# A nanobody at the helix-to-strand turn of an RNase P protein

A glutamate sits at the end of a helix in the ribonuclease P protein component from Bacteroidota, just before the chain turns through a glycine into a strand. Its negatively charged side chain can accept hydrogen bonds or pair with a positive charge. Around it lies the site for a 113-residue nanobody. All structures and outcomes here are computed predictions judged at the interface, and none has been measured.

Target sequence: MKNTYPKHEKLKSKTTIGLLFSEGNSVSKYPLRLVYVPIVPEDNVPIKMGVSVSKKYFKKAVDRNYFKRVLRETYRLNKALLLENMEQPYAFMFFYQSKERLSYEEINKKTIQLFEKCIEAVKTEAK

Starting nanobody: QVQLQESGGGLVQPGGSLRLSCAASGTTLGDYKMGWYRQAPGKERELVASIGRSGSTKYAESVEGRFTISRDNVKNTLYLQMNSLKPEDTAMYYCRDNFRDSWGQGTQVTVSS

Folding the sequences together gives this model.
Amino acid sequence: MKNTYPKHEKLKSKTTIGLLFSEGNSVSKYPLRLVYVPIVPEDNVPIKMGVSVSKKYFKKAVDRNYFKRVLRETYRLNKALLLENMEQPYAFMFFYQSKERLSYEEINKKTIQLFEKCIEAVKTEAK
Amino acid sequence: QVQLQESGGGLVQPGGSLRLSCAASGTTLGDYKMGWYRQAPGKERELVASIGRSGSTKYAESVEGRFTISRDNVKNTLYLQMNSLKPEDTAMYYCRDNFRDSWGQGTQVTVSS
């Protein structure tokens, strides 16, 4: 699988974003959080991923953009975990939620743990 | 910072009823999916009931027809009405903000004759 984050995997739909907020469940590995909801995508894309870094944690846009880039990179490197272990399409919102500045390596390690936790939560919810 | 505080647990005989409450602060409980979970000794934590923003609900098969999840958005409080209680309902019960992944401390329910 290529380590990409193509346009069709980007979370853009206002309806899908609304569903994430109203009906989404979540998993956490400090300082990361992943909100998820099953979807019926119009384009047969199995995954829609958005990233978020709040002004609450970083006031400067350059800092928020840096951590958004880190979240996108760790998604690209690890998305195979989600795609290969989920039996239906999902939408996700991926958050960095701390003023603490973790290294890229720490964030990537936590991303792997977070995605593994999400896979287990989805399996439990299916039953 | 989300804070969730459960109350209303206790000791009850089989066939009895209890109403659990969860007072929330730091979140607007009516904006997000909320849930009740339980954990019996030696078992994994499991979903009991959830309620989405629209008021849509989901129940574990083991409690469907006996338990009712509801909320009062004015009081910012989540409820679980538990009827026809069985010994297998004995567990620590937790309130959760499913969107933020925030948990209360839990309230013990014990169903014993």

Numbering runs sequentially along each chain, without an antibody scheme. The glutamate is the target's E23. It shares its helix with L20, F21 and S22, and the strand beyond G24 carries N25 to S28.

At the start, the nanobody's CDR1 and CDR2 loops face the helix. CDR3 follows the strand, hydrogen bonding through R96, N98 and D101, while its F99 rests against the target's L20, F21 and V35. Both chains have a position 33 at the interface, so watch whose is meant.

Every change is made in the nanobody, and each variant is compared with its parent, the best design up to that point.

## Around the glutamate

The first change is K33R, in CDR1, where the lysine lies against the target's E23. It is predicted to be advantageous. The arginine forms a salt bridge with E23, hydrogen bonds to the target backbone at S22 and E23, and touches G24. The nanobody's S54 also starts bonding to E23, although its K58 lets go of the target's E125. Arginine's broad, charged tip probably helps it reach both the acid and the nearby backbone. K33R is carried forward.

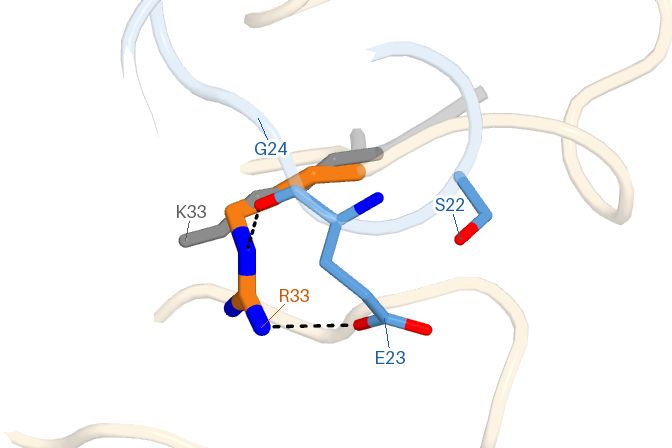
K33R beside the target's S22, E23 and G24, with the old side chain gray, the new one orange and target residues blue. Here and below, any dashes link polar atoms that lie close in one sampled model; a bond that most other predictions lack is treated as absent in the text.

G52F/S54T alters CDR2, where G52 only grazes the target's S22 and E23 and S54 hydrogen bonds to E23. The modelled interface deteriorates sharply. F52 leans on E23, but T54 makes no lasting contact, and the nanobody's R33 trades its salt bridge with E23 for one with the target's E125. The large ring may crowd the glutamate's polar partners, though the threonine could also be responsible.

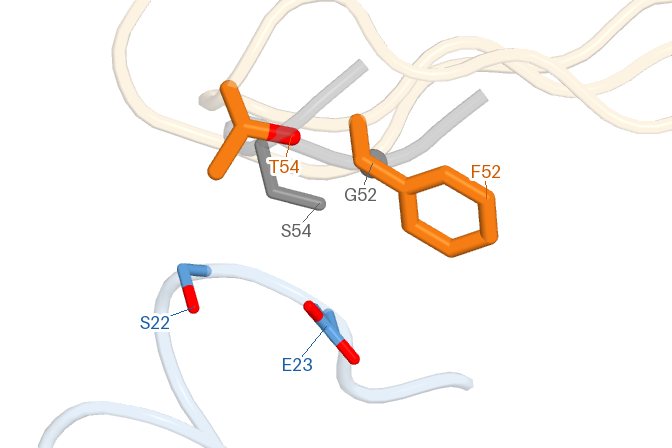
G52F/S54T beside the target's S22 and E23.

## The strand edge and the helix face

S54R/D101E replaces the serine bonded to the target's E23 and the CDR3 aspartate bonded to its S26 and S28. The predicted effect is strongly negative, and the nanobody can no longer be placed with confidence. Both new side chains are longer and may overshoot partners that the short ones reached.

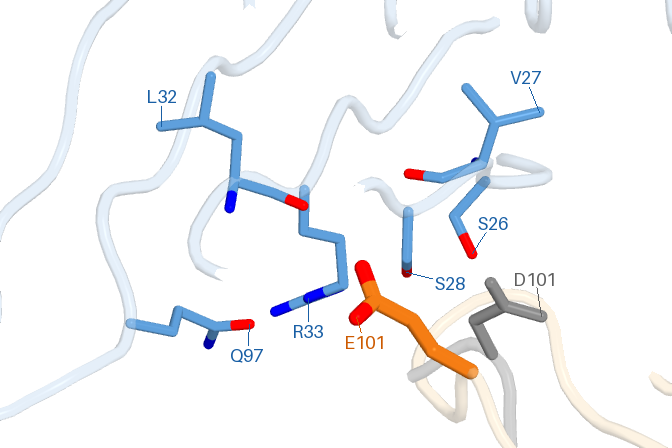
D101E laid onto the parent's pose, near the target's S26, V27, S28 and R33.

Y32F removes just a hydroxyl from the CDR1 ring that rests on the target's F21. It is predicted to be very damaging. The ring still meets F21, but the whole nanobody shifts. Its R96 loses hydrogen bonds to the target's N25 and S26 and ends up near the target's R33, where like charges would repel. The contacts do not reveal why losing the hydroxyl moves so much.

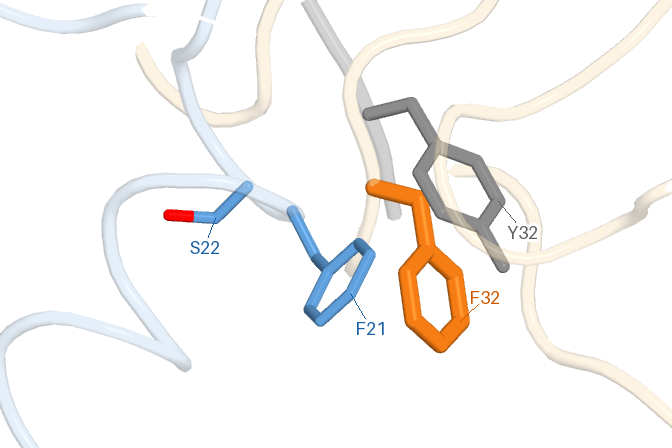
Y32F beside the target's F21 and S22.

In R33K/N98H, the arginine paired with the target's E23 returns to lysine, and the asparagine lying along its N25 and S26 becomes histidine. The modelled interface deteriorates badly. H98 keeps the strand contacts and hydrogen bonds to N25, but the salt bridge disappears, as do the bonds from the nanobody's S54 to E23. Undoing the earlier gain plausibly explains part of the loss, and the histidine's share is unknown.

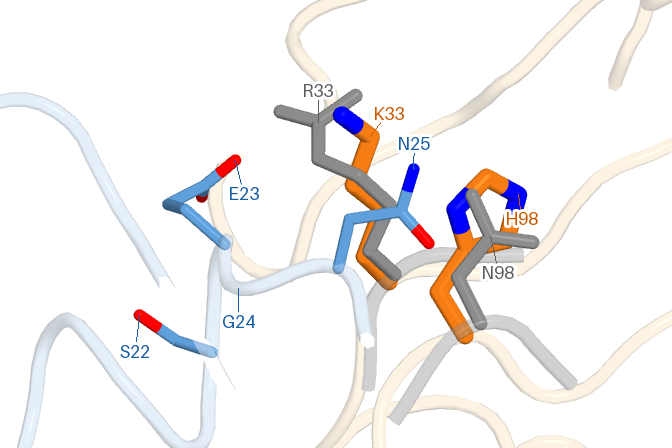
R33K/N98H beside the target's S22, E23, G24 and N25.

Y32R/R53K changes the tyrosine on the target's F21 and a CDR2 arginine that lies against S22, its backbone bonded to S22 and E23. The predicted effect is positive. R32 only brushes the helix, K53 keeps the arginine's contacts, and the nanobody's K58 regains its bond to the target's E125 backbone. Because position 53 bonds through its main chain, a slimmer side chain can plausibly serve there, but these contacts do little to explain the gain. Both changes enter the parent.

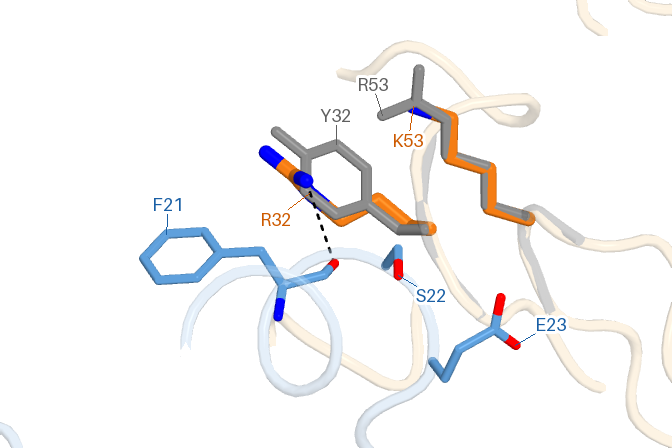
Y32R/R53K beside the target's F21, S22 and E23.

## CDR2 and CDR3, on either side of the turn

K53R/D101H restores arginine against the target's S22 and replaces the aspartate bonded to its S26 and S28. The pair is predicted to be severely damaging, leaving no reliable binding arrangement. Arginine at 53 was compatible with earlier parents, so suspicion falls on histidine, which is bulkier than aspartate and lacks its negative charge.

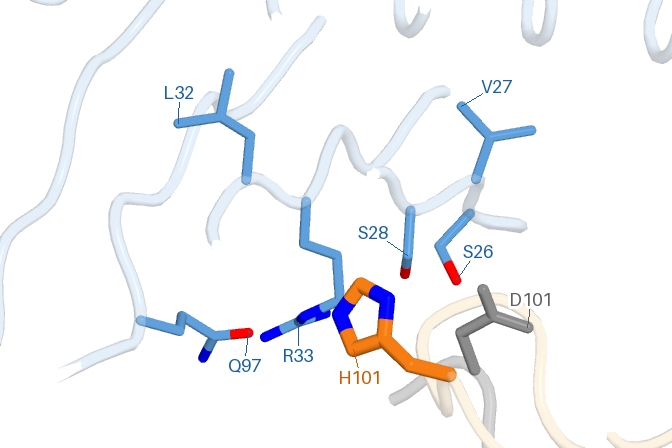
D101H laid onto the parent's pose, near the target's S26, V27, S28 and R33.

G52E/D101N puts an acid where glycine skims the target's S22 and E23, and an amide in place of the aspartate at its S26 and S28. The predicted effect is heavily negative, with no trustworthy model of the complex. E52 could repel the target's E23, while asparagine keeps aspartate's shape but is a weaker hydrogen bond acceptor. Either might be enough.

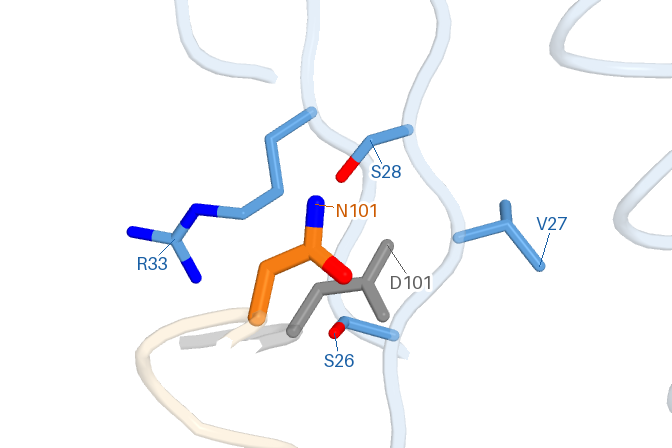
D101N laid onto the parent's pose, near the target's S26, V27, S28 and R33.

R33K now appears alone, again replacing the arginine paired with the target's E23. It is predicted to be tolerated, and the parent stays as it is. Lysine keeps the backbone bond to S22 and lies against E23 and G24, without a salt bridge. Arginine's earlier advantage apparently depends on its neighbours, since positions 32 and 53 have changed in the meantime.

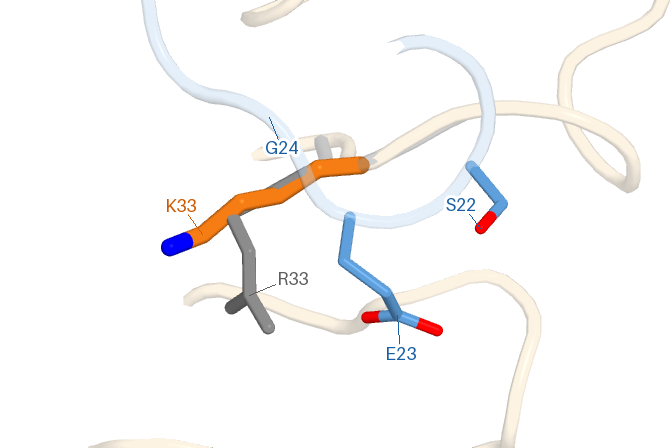
R33K beside the target's S22, E23 and G24.

With G52S/D101L, the glycine near the target's E23 gains a small polar side chain, and the aspartate bonded to its S26 and S28 turns hydrophobic. The modelled interface deteriorates drastically, and the nanobody's position becomes uncertain. Leucine's side chain cannot hydrogen bond to a serine, which is a likely cost, though G52S is not tested separately.

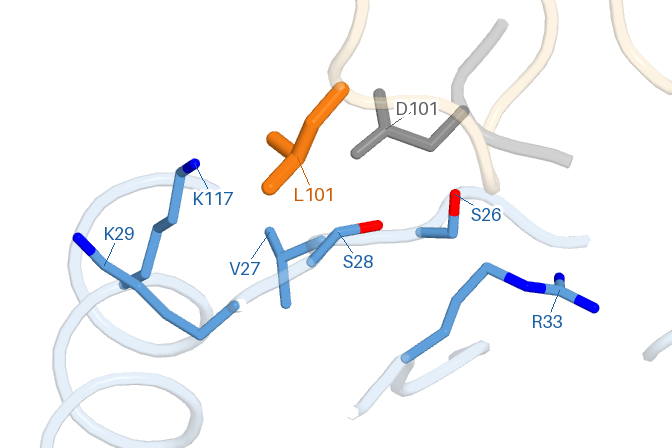
D101L laid onto the parent's pose, near the target's S26, V27, S28 and R33.

R32Y/G52L changes two residues in light contact with the target helix, the arginine near F21 and S22 and the glycine near S22 and E23. This combination is predicted to be damaging, though the complex holds its form. Y32 settles on F21 and L52 on E23. The nanobody's R33 picks up the target's N25 but loses its salt bridge, and the backbones of K53 and S54 release E23. The leucine may not fit well enough to repay those losses.

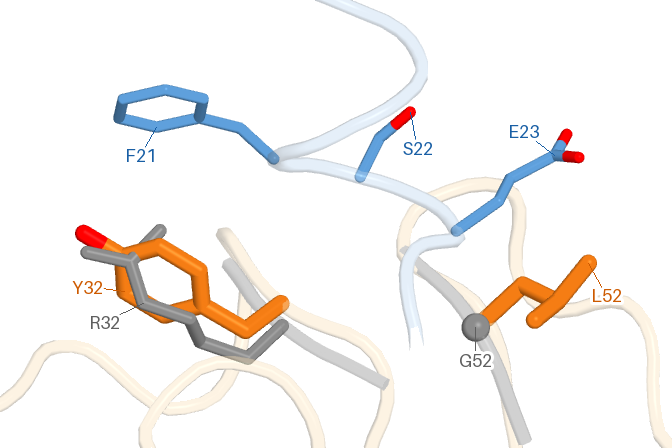
R32Y/G52L beside the target's F21, S22 and E23.

G52D/N98T replaces the same glycine, along with the asparagine that hydrogen bonds to the target's N25 and S26. The predicted effect is steeply negative, and no dependable pose emerges. An acid beside the target's E23 is again a possible cause. So is threonine, which is short and branched and may fail to reach N25.

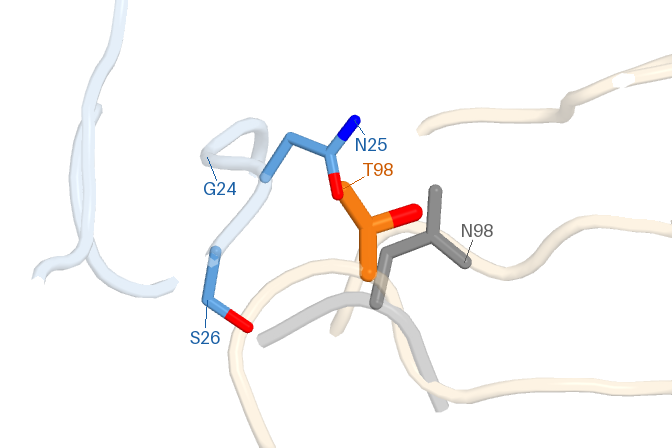
N98T laid onto the parent's pose, near the target's G24, N25 and S26.

## CDR1 and the rim of the site

R32E/D101L reverses a charge at the fringe of the target's F21 and S22 and removes the aspartate bonded to its S26 and S28. It is predicted to be highly damaging, with the nanobody's placement unresolved. Both variants carrying D101L end this way, which points toward the leucine without clearing the glutamate.

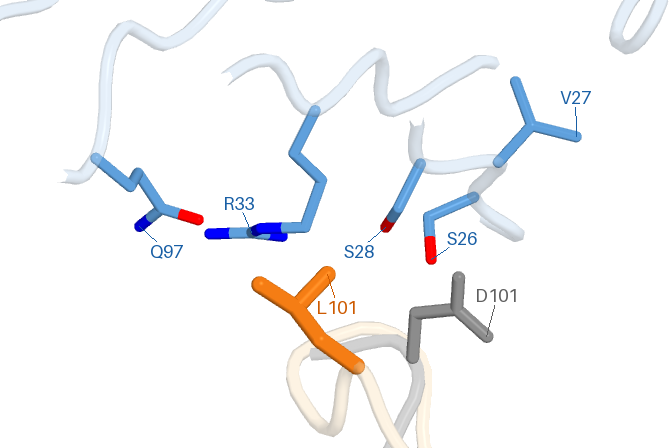
D101L laid onto the parent's pose, near the target's S26, V27, S28 and R33.

D31R/R32L changes adjacent CDR1 residues that each just reach the target's F21 and S22. The modelled interface deteriorates greatly, to the point that no credible pose remains. Such light contacts do not explain the result. These residues may help shape the loop itself.

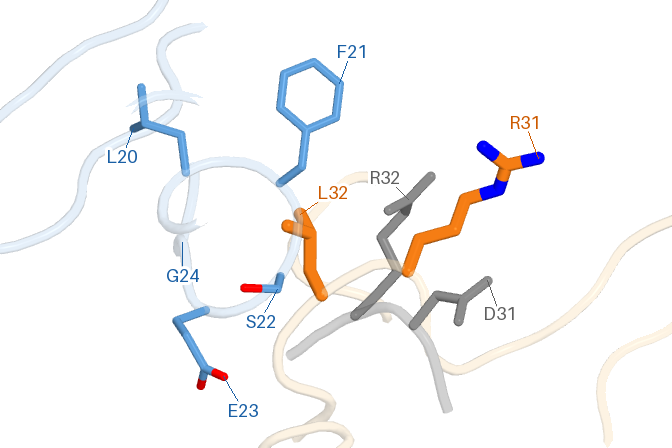
D31R/R32L laid onto the parent's pose, near the target's F21, S22 and E23.

R33K/R100W combines lysine in place of the arginine at the target's E23 with a change in CDR3, where R100 skirts the target's S26 and R33. The predicted effect is neutral, so neither change is kept. K33 again lacks the salt bridge, and W100 lies against the target's R33. As R33K alone makes little difference, position 100 seems to have room for a large ring but to gain little from it.

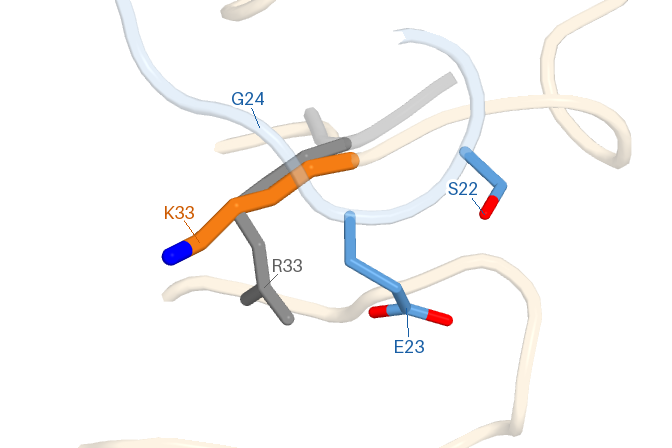
R33K beside the target's S22, E23 and G24.

R32Y by itself returns tyrosine to the spot where arginine brushes the target's F21 and S22. The modelled interface is essentially unchanged, and the parent keeps R32. This time the tyrosine touches the helix only lightly, and the nanobody's N98 loses its hydrogen bond to the target's N25. By inference, R53K probably supplied most of the gain in Y32R/R53K, and G52L most of the loss in R32Y/G52L.

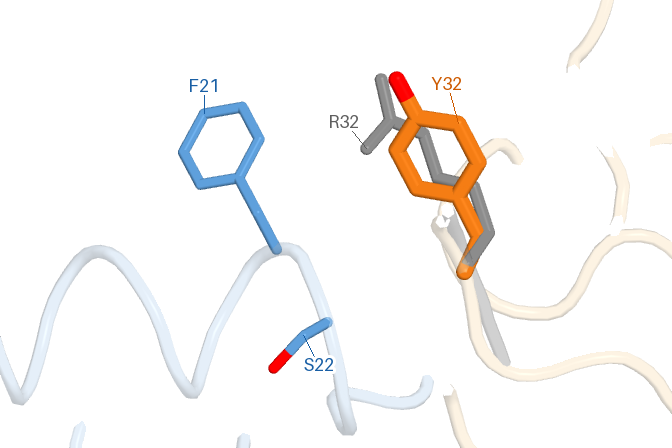
R32Y beside the target's F21 and S22.

## CDR2 against the helix

G52I/R100H replaces the glycine that grazes the target's S22 and E23 and the arginine at the margin of its S26 and R33. The modelled interface improves, and both changes are carried forward. I52 presses against E23, while H100 stays peripheral. The nanobody's R33 gains contact with the target's N25 and gives up its salt bridge, and the backbones of K53 and S54 release E23.

Leucine at 52 brought the same rearrangement with the opposite outcome, so these contacts cannot explain the difference. Isoleucine branches closer to the backbone and may fit more snugly, or the histidine may contribute.

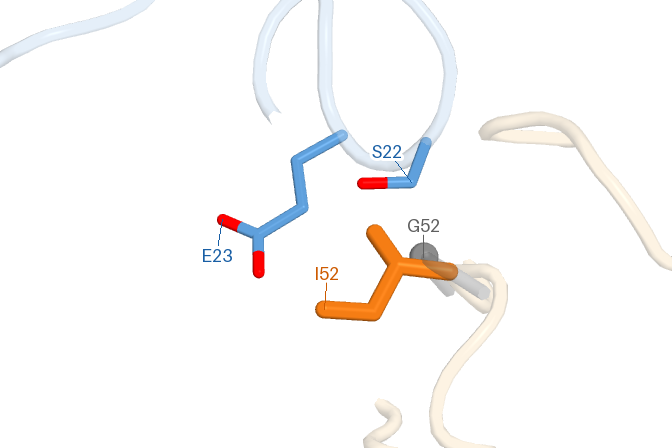
G52I beside the target's S22 and E23.

D31N/K53I removes a negative charge near the target's F21 and S22 and a positive one from the residue lying against S22. The pair is predicted to be very damaging, and the complex cannot be modelled with confidence. Isoleucine could in principle keep the backbone bond to S22, but its branching may distort CDR2. The loss of D31 could matter too.

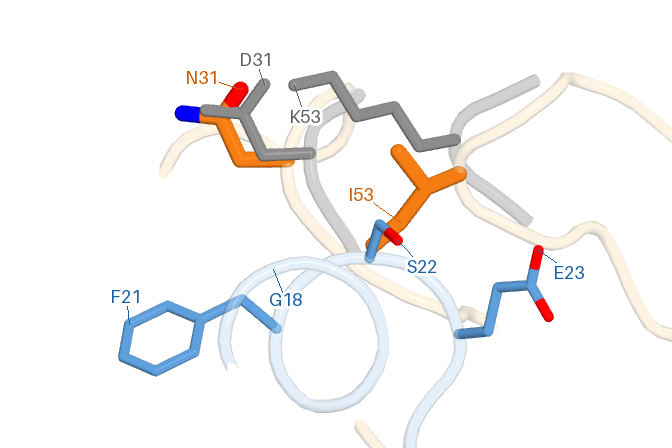
D31N/K53I laid onto the parent's pose, near the target's F21, S22 and E23.

## The interface as a whole

The best design carries Y32R/K33R/G52I/R53K/R100H. Its interface is confidently modelled and predicted to be far better than the starting one.

Final nanobody: QVQLQESGGGLVQPGGSLRLSCAASGTTLGDRRMGWYRQAPGKERELVASIIKSGSTKYAESVEGRFTISRDNVKNTLYLQMNSLKPEDTAMYYCRDNFHDSWGQGTQVTVSS

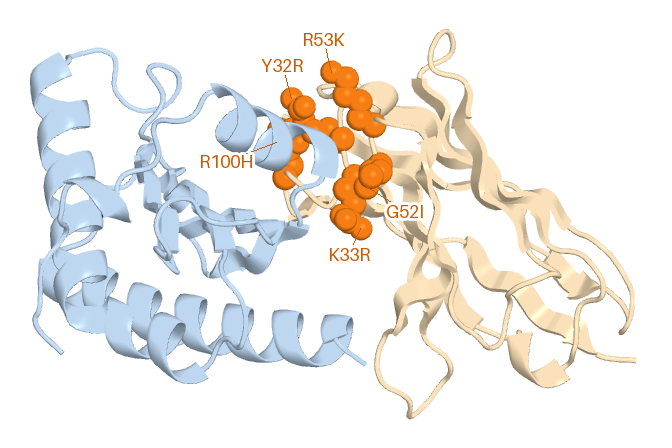
The final complex, with the target pale blue, the nanobody pale orange and side chains that differ from the start shown as orange spheres.

Along the target's strand, the predictions favor keeping the original polar contacts: the nanobody's R96 and N98 at N25 and S26, and its D101 at S26 and S28. Every variant that replaces D101 or N98 fares much worse, although each also carries a second change. The aromatic F99 covers the target's L20, F21 and V35, but neither it nor R96 is ever varied. Nearby position 100 accepts quite different side chains.

At the helix, the predictions favor long, positively charged residues at nanobody positions 33 and 53, with arginine at 33 and lysine at 53 the best supported. Close contact with the target's E23 and hydrogen bonds to the backbone around it appear to matter more than a salt bridge, which the final design lacks. Position 32 takes tyrosine or arginine, the latter bonding to the target's F21 backbone in the final model. At 52, glycine is workable, and isoleucine against E23 does best, at least alongside H100.

The predictions argue against phenylalanine at nanobody position 32 and, less directly, leucine at 52. On the weaker evidence of paired changes, they also discourage acids or a large ring at 52, replacing D31 or S54, and above all giving up the aspartate at 101.